The binder covers a stretch of helices and adjoining loops, where nonpolar and charged side chains mingle, on a bacterial enzyme, 2-C-methyl-D-erythritol 2,4-cyclodiphosphate synthase. All structures and binding effects here are computed predictions, not experimental findings.

Target: MNIRIGNGYDIHRLAQERKLILGGVEISHSLGLLGHSDADVLTHAIMDAMLGALSLGDIGHYFPPSDDKWAGADSLMLLDRVNNLIQEQGWKVGNIDSVVVAERPKLKPHIQKMREKLAAVLQIEPNQVGVKATTNEKLGPVGEEKGICAYAVVLLVVSG

Starting binder, 91 residues: MSYSGLSPKKRKRLLLRLEIRMEIFVRYGPNEKIKKLSRKLLKRLAKGDESVLEYYDLYEDMNKSPEKGKYVLFPEEERERRRRQRRRNLQ

Predicted structure:
Amino acid sequence: MNIRIGNGYDIHRLAQERKLILGGVEISHSLGLLGHSDADVLTHAIMDAMLGALSLGDIGHYFPPSDDKWAGADSLMLLDRVNNLIQEQGWKVGNIDSVVVAERPKLKPHIQKMREKLAAVLQIEPNQVGVKATTNEKLGPVGEEKGICAYAVVLLVVSG
Amino acid sequence: MSYSGLSPKKRKRLLLRLEIRMEIFVRYGPNEKIKKLSRKLLKRLAKGDESVLEYYDLYEDMNKSPEKGKYVLFPEEERERRRRQRRRNLQ
């Protein structure tokens, strides 16, 4: 079979004095996401899905938090490296679907730009990158605005 | 390579990919020459100068092999090198 599927999940804590970056898009908000990198949970979930589709582990294996080289790293740069890795193994992204779970801010105005940036890095079309947003209905840490999480599913296809 | 024959849609996609790559290289480029080039090209792109696409292959190559950025001649430097070579050939 010339296709493979992977999924990814990531969550980061909301904190003051952090930029909120999702899918490579900086979004104006009073809080941002805390992490060793720029804490882009959507891009991280996508990377984990891509790595998972080939049973290559997760982003922590390739970009350990203990490695100062990645401190403050732009997650789109990390995504590009993961995309190079899967391409070197003869695979490319066929399509992606994803969900960002956040109470605030409203994400709908930013979704198309996220799709465009992710697709540009992955060298695919925006219509191959699904991004959806929902709240957690005020339930749990995400619903209490303590964090934002993301889920992603990726289909890989043989590139040649 | 010339990018003048692209459809407007494809041209826009390549410019966005290049822009993202240049933004990354401002912070993480392989040397100061590339970081400076990336900042200059981003300023040109912000003014609507889409001729920055002539650097697309350079940034793709550097992304796959970052050490290649240490040996890259910029278009201006390549033209100057050719002028010097022509002068030597005339002597």

Each step edits the parent sequence, the best binder so far, and is compared with it.

Problem: The binder's Arg13, in its first helix, forms a salt bridge with target Glu125, while its Glu60 grazes target Gln123. Is arginine 13 to tryptophan, with glutamate 60 to phenylalanine, an upgrade?

Solution: No, it's a predicted downgrade, with no reliable placement of the binder. Losing the charge pair may matter, but the two edits cannot be separated.

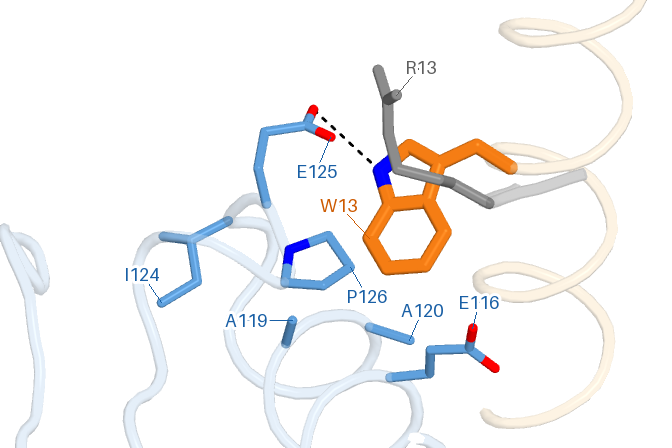
Arginine 13 to tryptophan near target Glu125, with the old side chain gray, the new one orange and target residues blue. Only one of the repeated predictions is pictured each time, with dashes for its possible hydrogen bonds; some don't hold up in repeat predictions, and the text doesn't count them.

Problem: Binder Arg21, in the first helix, and Asn63, in the first strand, meet target Asp80 through a salt bridge and a hydrogen bond, respectively. With arginine 21 to methionine and asparagine 63 to proline, would binding remain the same?

Solution: No, it is predicted to decrease, and the docking becomes uncertain. Neither newcomer can replace those bonds, and proline suits strands poorly, so either could be responsible.

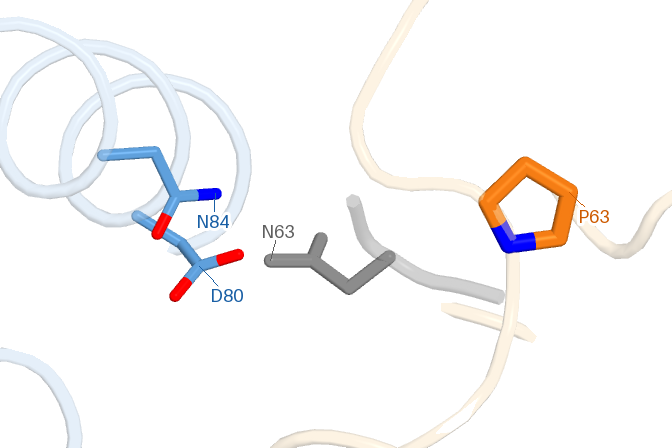
Asparagine 63 to proline, with target Asp80 and Asn84.

Problem: Take Arg21 alone, paired with target Asp80. Does arginine 21 to glutamate help, hurt or do neither?

Solution: It hurts predicted binding badly, leaving no dependable pose. Reversing the charge probably turns attraction into repulsion.

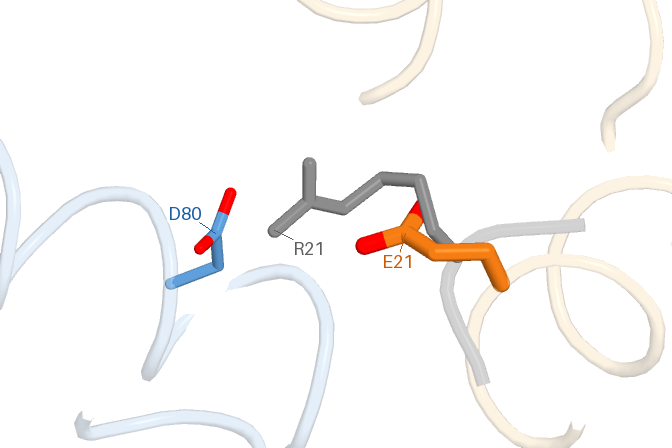
Arginine 21 to glutamate, with target Asp80.

Problem: Ile20, in the binder's first helix, nestles against target Leu76, Lys117 and Val121. True or false: with isoleucine 20 to glutamine, the binder no longer binds as well.

Solution: True, it is predicted to bind far less well, and no clear pose emerges. A polar amide likely sheds its water without finding partners in this greasy patch.

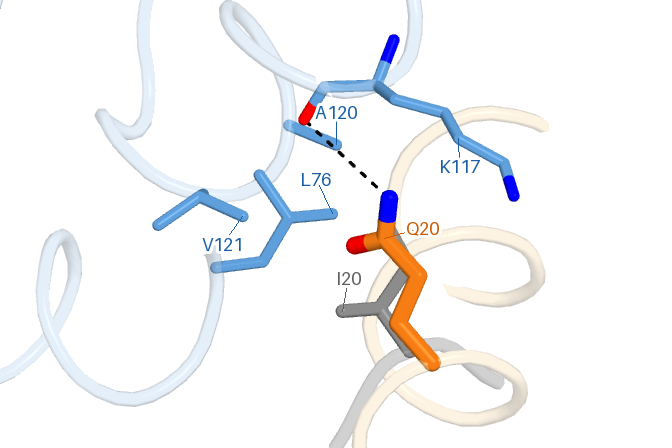
Isoleucine 20 to glutamine, with target Leu76, Lys117, Ala120 and Val121.

Problem: Return to binder Asn63 and its hydrogen bond to target Asp80. Is asparagine 63 to aspartate a good idea or a bad one?

Solution: A good idea: predicted affinity rises sharply, and the edit enters the parent sequence. Asp63 sits near the like-charged Asp80, which should be unfavorable, so local contacts do not explain the gain. Elsewhere, binder Arg27 acquires a salt bridge to target Asp74, which may contribute.

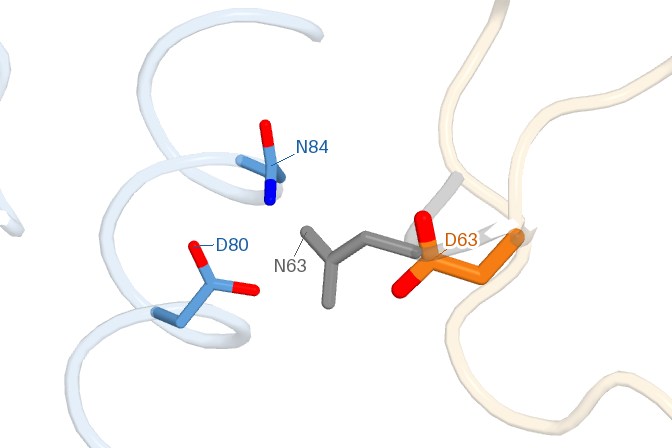
Asparagine 63 to aspartate, with target Asp80 and Asn84.

Problem: Tyr28, in the binder's first helix, lies against target Met77 and hydrogen-bonds to the backbone of Asp74. The binder's loop residue Phe74 brushes target Lys69, Trp70 and Arg81. Is tyrosine 28 to asparagine, with phenylalanine 74 to isoleucine, an upgrade?

Solution: Yes, it's a predicted upgrade, and both edits stay. Asn28 hydrogen-bonds to target Asp74, while Ile74 makes no lasting contact. The binder shifts, giving up some contacts but bringing its Arg21 onto Met77, Glu23 to Lys117 and Ile24 onto Asp74. That reseating may explain the gain, though neither edit can claim it alone.

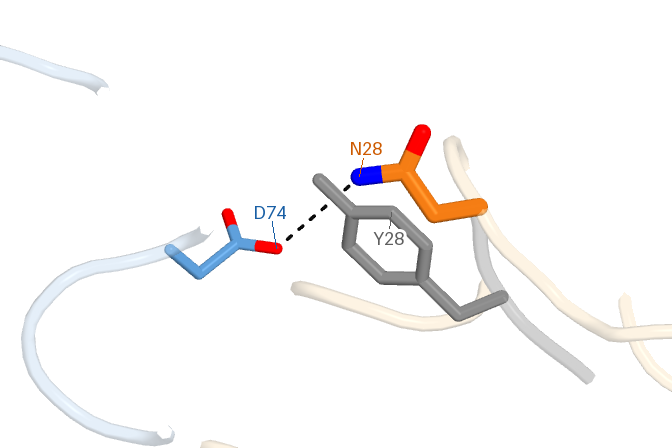
Tyrosine 28 to asparagine beside target Asp74, with the old binder laid onto the new pose.

Problem: Arg27, in the binder's first helix, pairs with target Asp74. If arginine 27 to tyrosine were the only difference, would binding remain the same?

Solution: No, modelled binding falls steeply. Tyr27 finds no stable partner, presumably because a neutral ring cannot replace a flexible positive side chain beside this acidic loop residue.

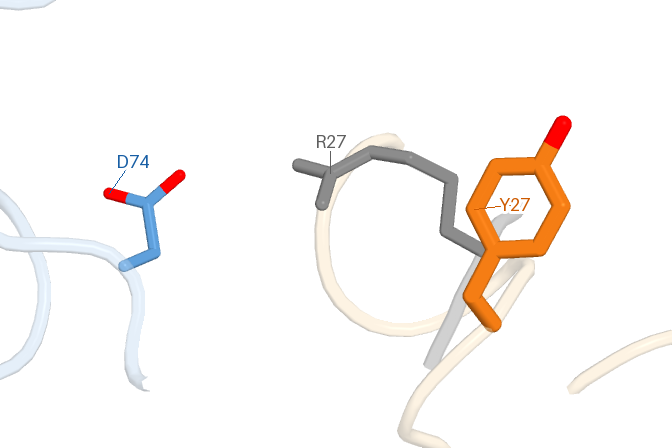
Arginine 27 to tyrosine, with target Asp74.

Problem: Arg17, in the same helix, forms a salt bridge with target Asp80 and a hydrogen bond to the Val121 backbone. How would you rate arginine 17 to glutamine?

Solution: Neutral, by prediction, so the parent sequence stands. Gln17 rests on target Ala120 and bonds to its backbone, suggesting that a long polar side chain can serve without a charge.

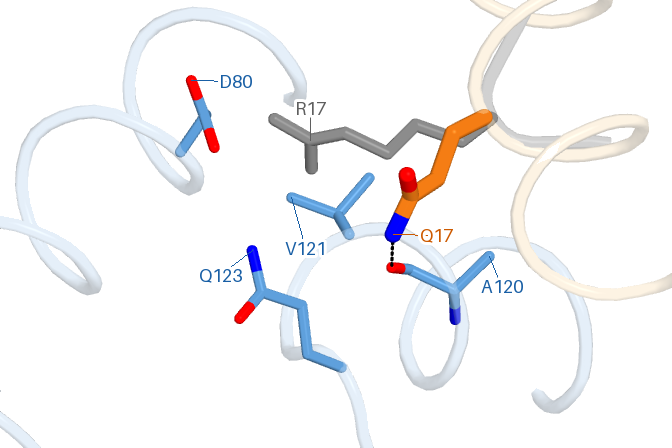
Arginine 17 to glutamine, with target Asp80, Ala120, Val121 and Gln123.

Problem: Consider again binder Arg27 and its salt bridge to target Asp74. True or false: arginine 27 to glutamine weakens binding.

Solution: True, predicted binding is weaker. Gln27 holds no consistent contact, and binder Pro66 leaves target Trp70. As with tyrosine, arginine's charge or reach seems to be missed.

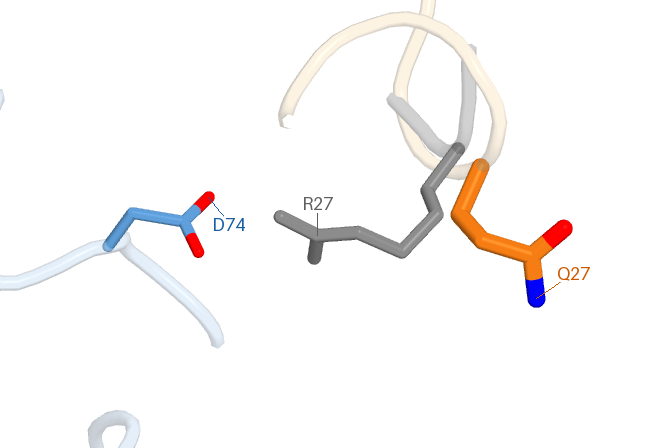
Arginine 27 to glutamine, with target Asp74.

Problem: Ile24, in the binder's first helix, presses on target Asp74 and Met77. Isoleucine 24 to leucine: good idea or bad?

Solution: Bad; predicted binding drops. Leu24 keeps only Met77, the salt bridges from binder Glu23 and Arg27 vanish, and binder Tyr71 leaves Met77. The two side chains are isomers, so branching probably governs the fit.

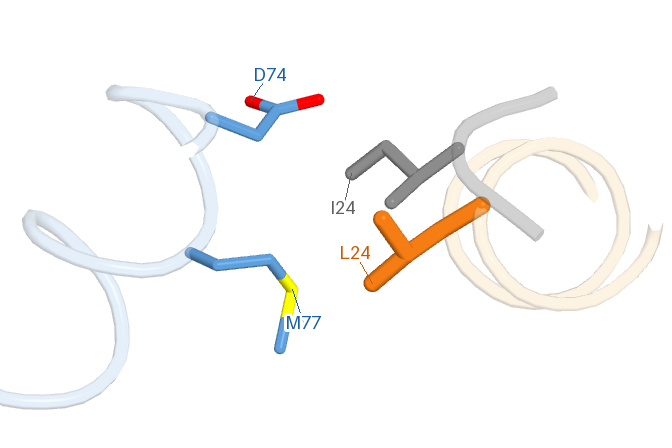
Isoleucine 24 to leucine, with target Asp74 and Met77.

Problem: Met62, in the binder's first strand, only skims target Met77. Is methionine 62 to leucine an upgrade?

Solution: No, it's a computed downgrade. Leu62 has no persistent target contact, although binder Lys64 now touches target Trp70. These small changes offer no clear explanation.

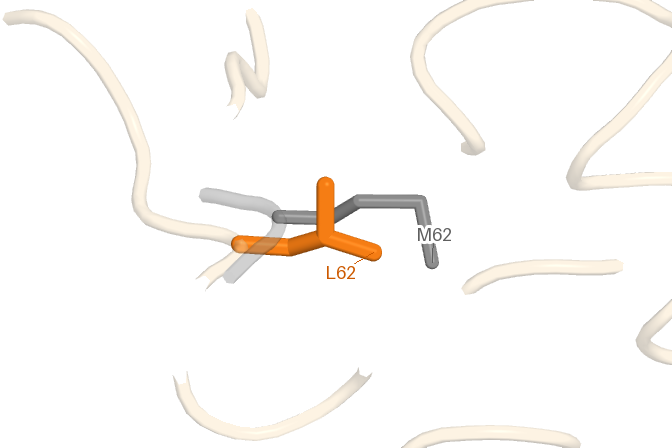
Methionine 62 to leucine, with no target residue close enough to draw.

Problem: Binder Arg17 still bonds to target Asp80 and the Val121 backbone. With arginine 17 to serine, would binding remain the same?

Solution: No, it is expected to decrease greatly, and the binder has no convincing placement. Since glutamine is tolerated, serine's likely shortcoming is length rather than lack of charge.

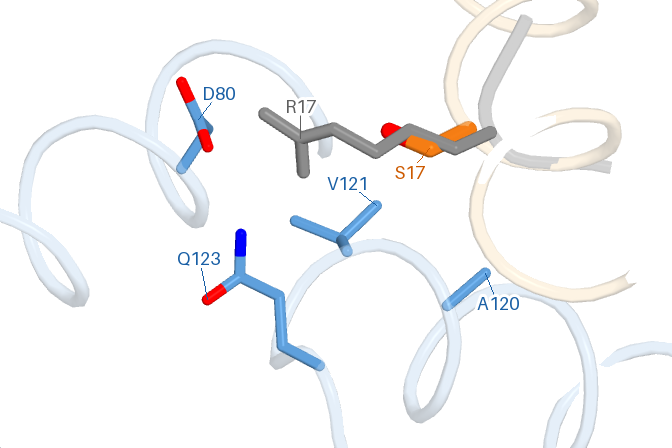
Arginine 17 to serine, with target Asp80, Ala120, Val121 and Gln123.

Problem: Lys64, in the binder's first strand, hydrogen-bonds to the target's Ala71 backbone and, through its own backbone, to Arg81. Tyr71, in the second strand, bonds to target Asp74 and leans on Met77. How would you rate lysine 64 to aspartate with tyrosine 71 to leucine?

Solution: The pair hurts predicted binding severely, and no trustworthy pose remains. Aspartate may be too short or too polar here, and leucine lacks tyrosine's ring and hydroxyl; either could be the cause.

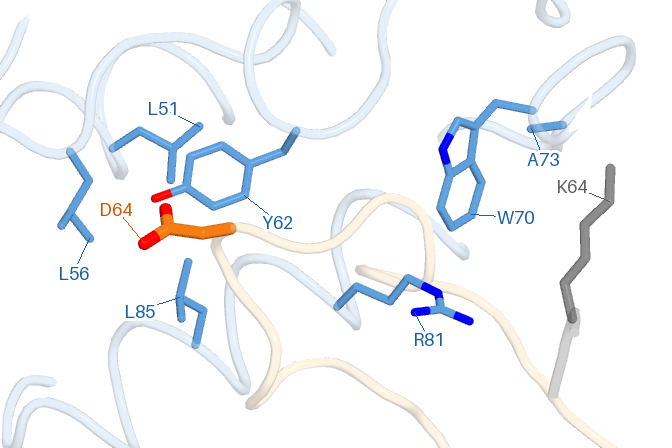
Lysine 64 to aspartate, laid onto the earlier design's pose, near target Trp70, Ala73 and Arg81.

Problem: Take binder Lys64 alone, with its bonds to target Ala71 and Arg81. True or false: lysine 64 to methionine weakens binding.

Solution: False; predicted binding improves, and the edit is kept. Met64 settles among target Phe63, Trp70, Met77 and Arg81, where a flexible nonpolar chain plausibly fits better than a charged one. Contacts along the first helix also rearrange, with binder Arg17 trading Asp80 for the Ala120 backbone.

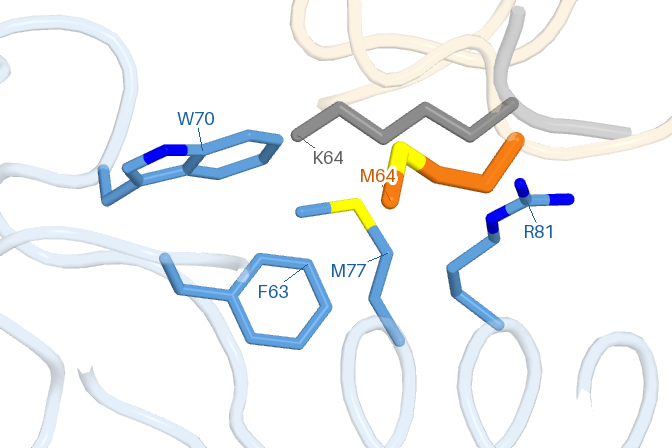
Lysine 64 to methionine among target Phe63, Trp70, Met77 and Arg81, with the old binder laid onto the new pose.

Problem: Lys9, in the binder's first helix, forms a salt bridge with target Glu125, while Ser65, in its first strand, has no regular partner. Are lysine 9 to glutamate and serine 65 to aspartate a good idea together?

Solution: Yes, predicted affinity rises, and both are kept. Neither new residue holds on to the target, but binder Leu16 gains Lys117, Ile20 regains Leu76, and Arg27 bonds to the Ala71 backbone. The benefit appears indirect and cannot be assigned to either edit.

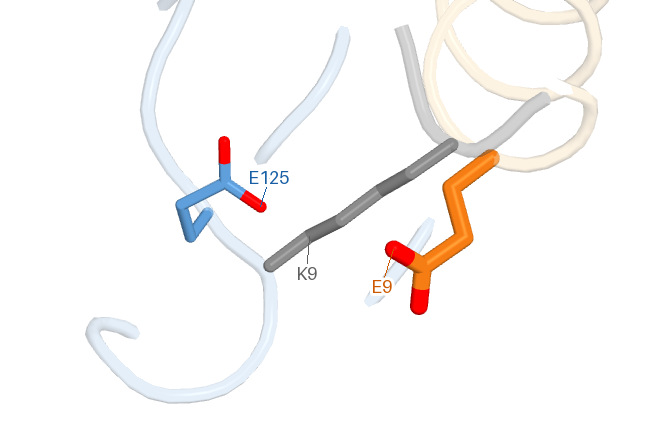
Lysine 9 to glutamate, with target Glu125.

This design is the best overall, with a confidently modelled interface and far better predicted binding than the start. It carries Glu9, Asn28, Asp63, Met64, Asp65 and Ile74.

Final binder: MSYSGLSPEKRKRLLLRLEIRMEIFVRNGPNEKIKKLSRKLLKRLAKGDESVLEYYDLYEDMDMDPEKGKYVLIPEEERERRRRQRRRNLQ

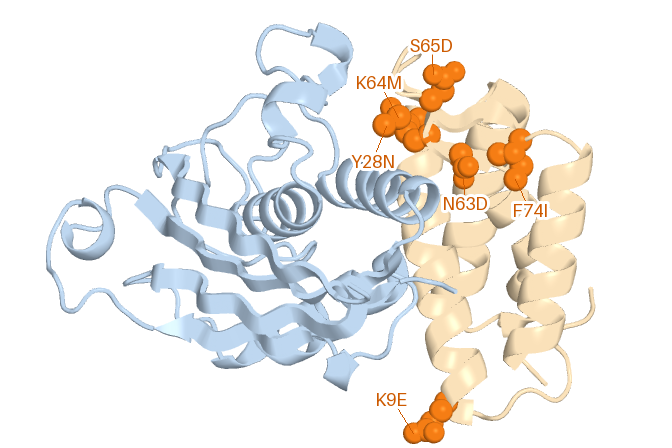
The final complex, with the target pale blue, the binder pale orange and side chains that differ from the start as orange spheres.

What does this target want? The predictions favor a helix with a nonpolar center: binder Leu16, Ile20 and Ile24 covering target Ala120, Val121, Leu76 and Met77. Around it they favor long polar side chains, with Arg13 meeting Glu125, Arg21 meeting Asp80, and arginine or glutamine at 17 reaching the backbone around Ala120. Arginine is preferred at 27, where it finally bonds to the target's Ala71 and Gly72 backbone.

Beside the helix, they favor binder Met64 against target Trp70, Met77 and Arg81, and Asp63, which ends up bonded to Asn84. Binder Pro66 and Tyr71 extend that cover over Trp70 and Met77. They disfavor a polar residue at binder position 20, an acid at 21, a short side chain at 17, neutral replacements at 27, and even conservative swaps to leucine at 24 or 62.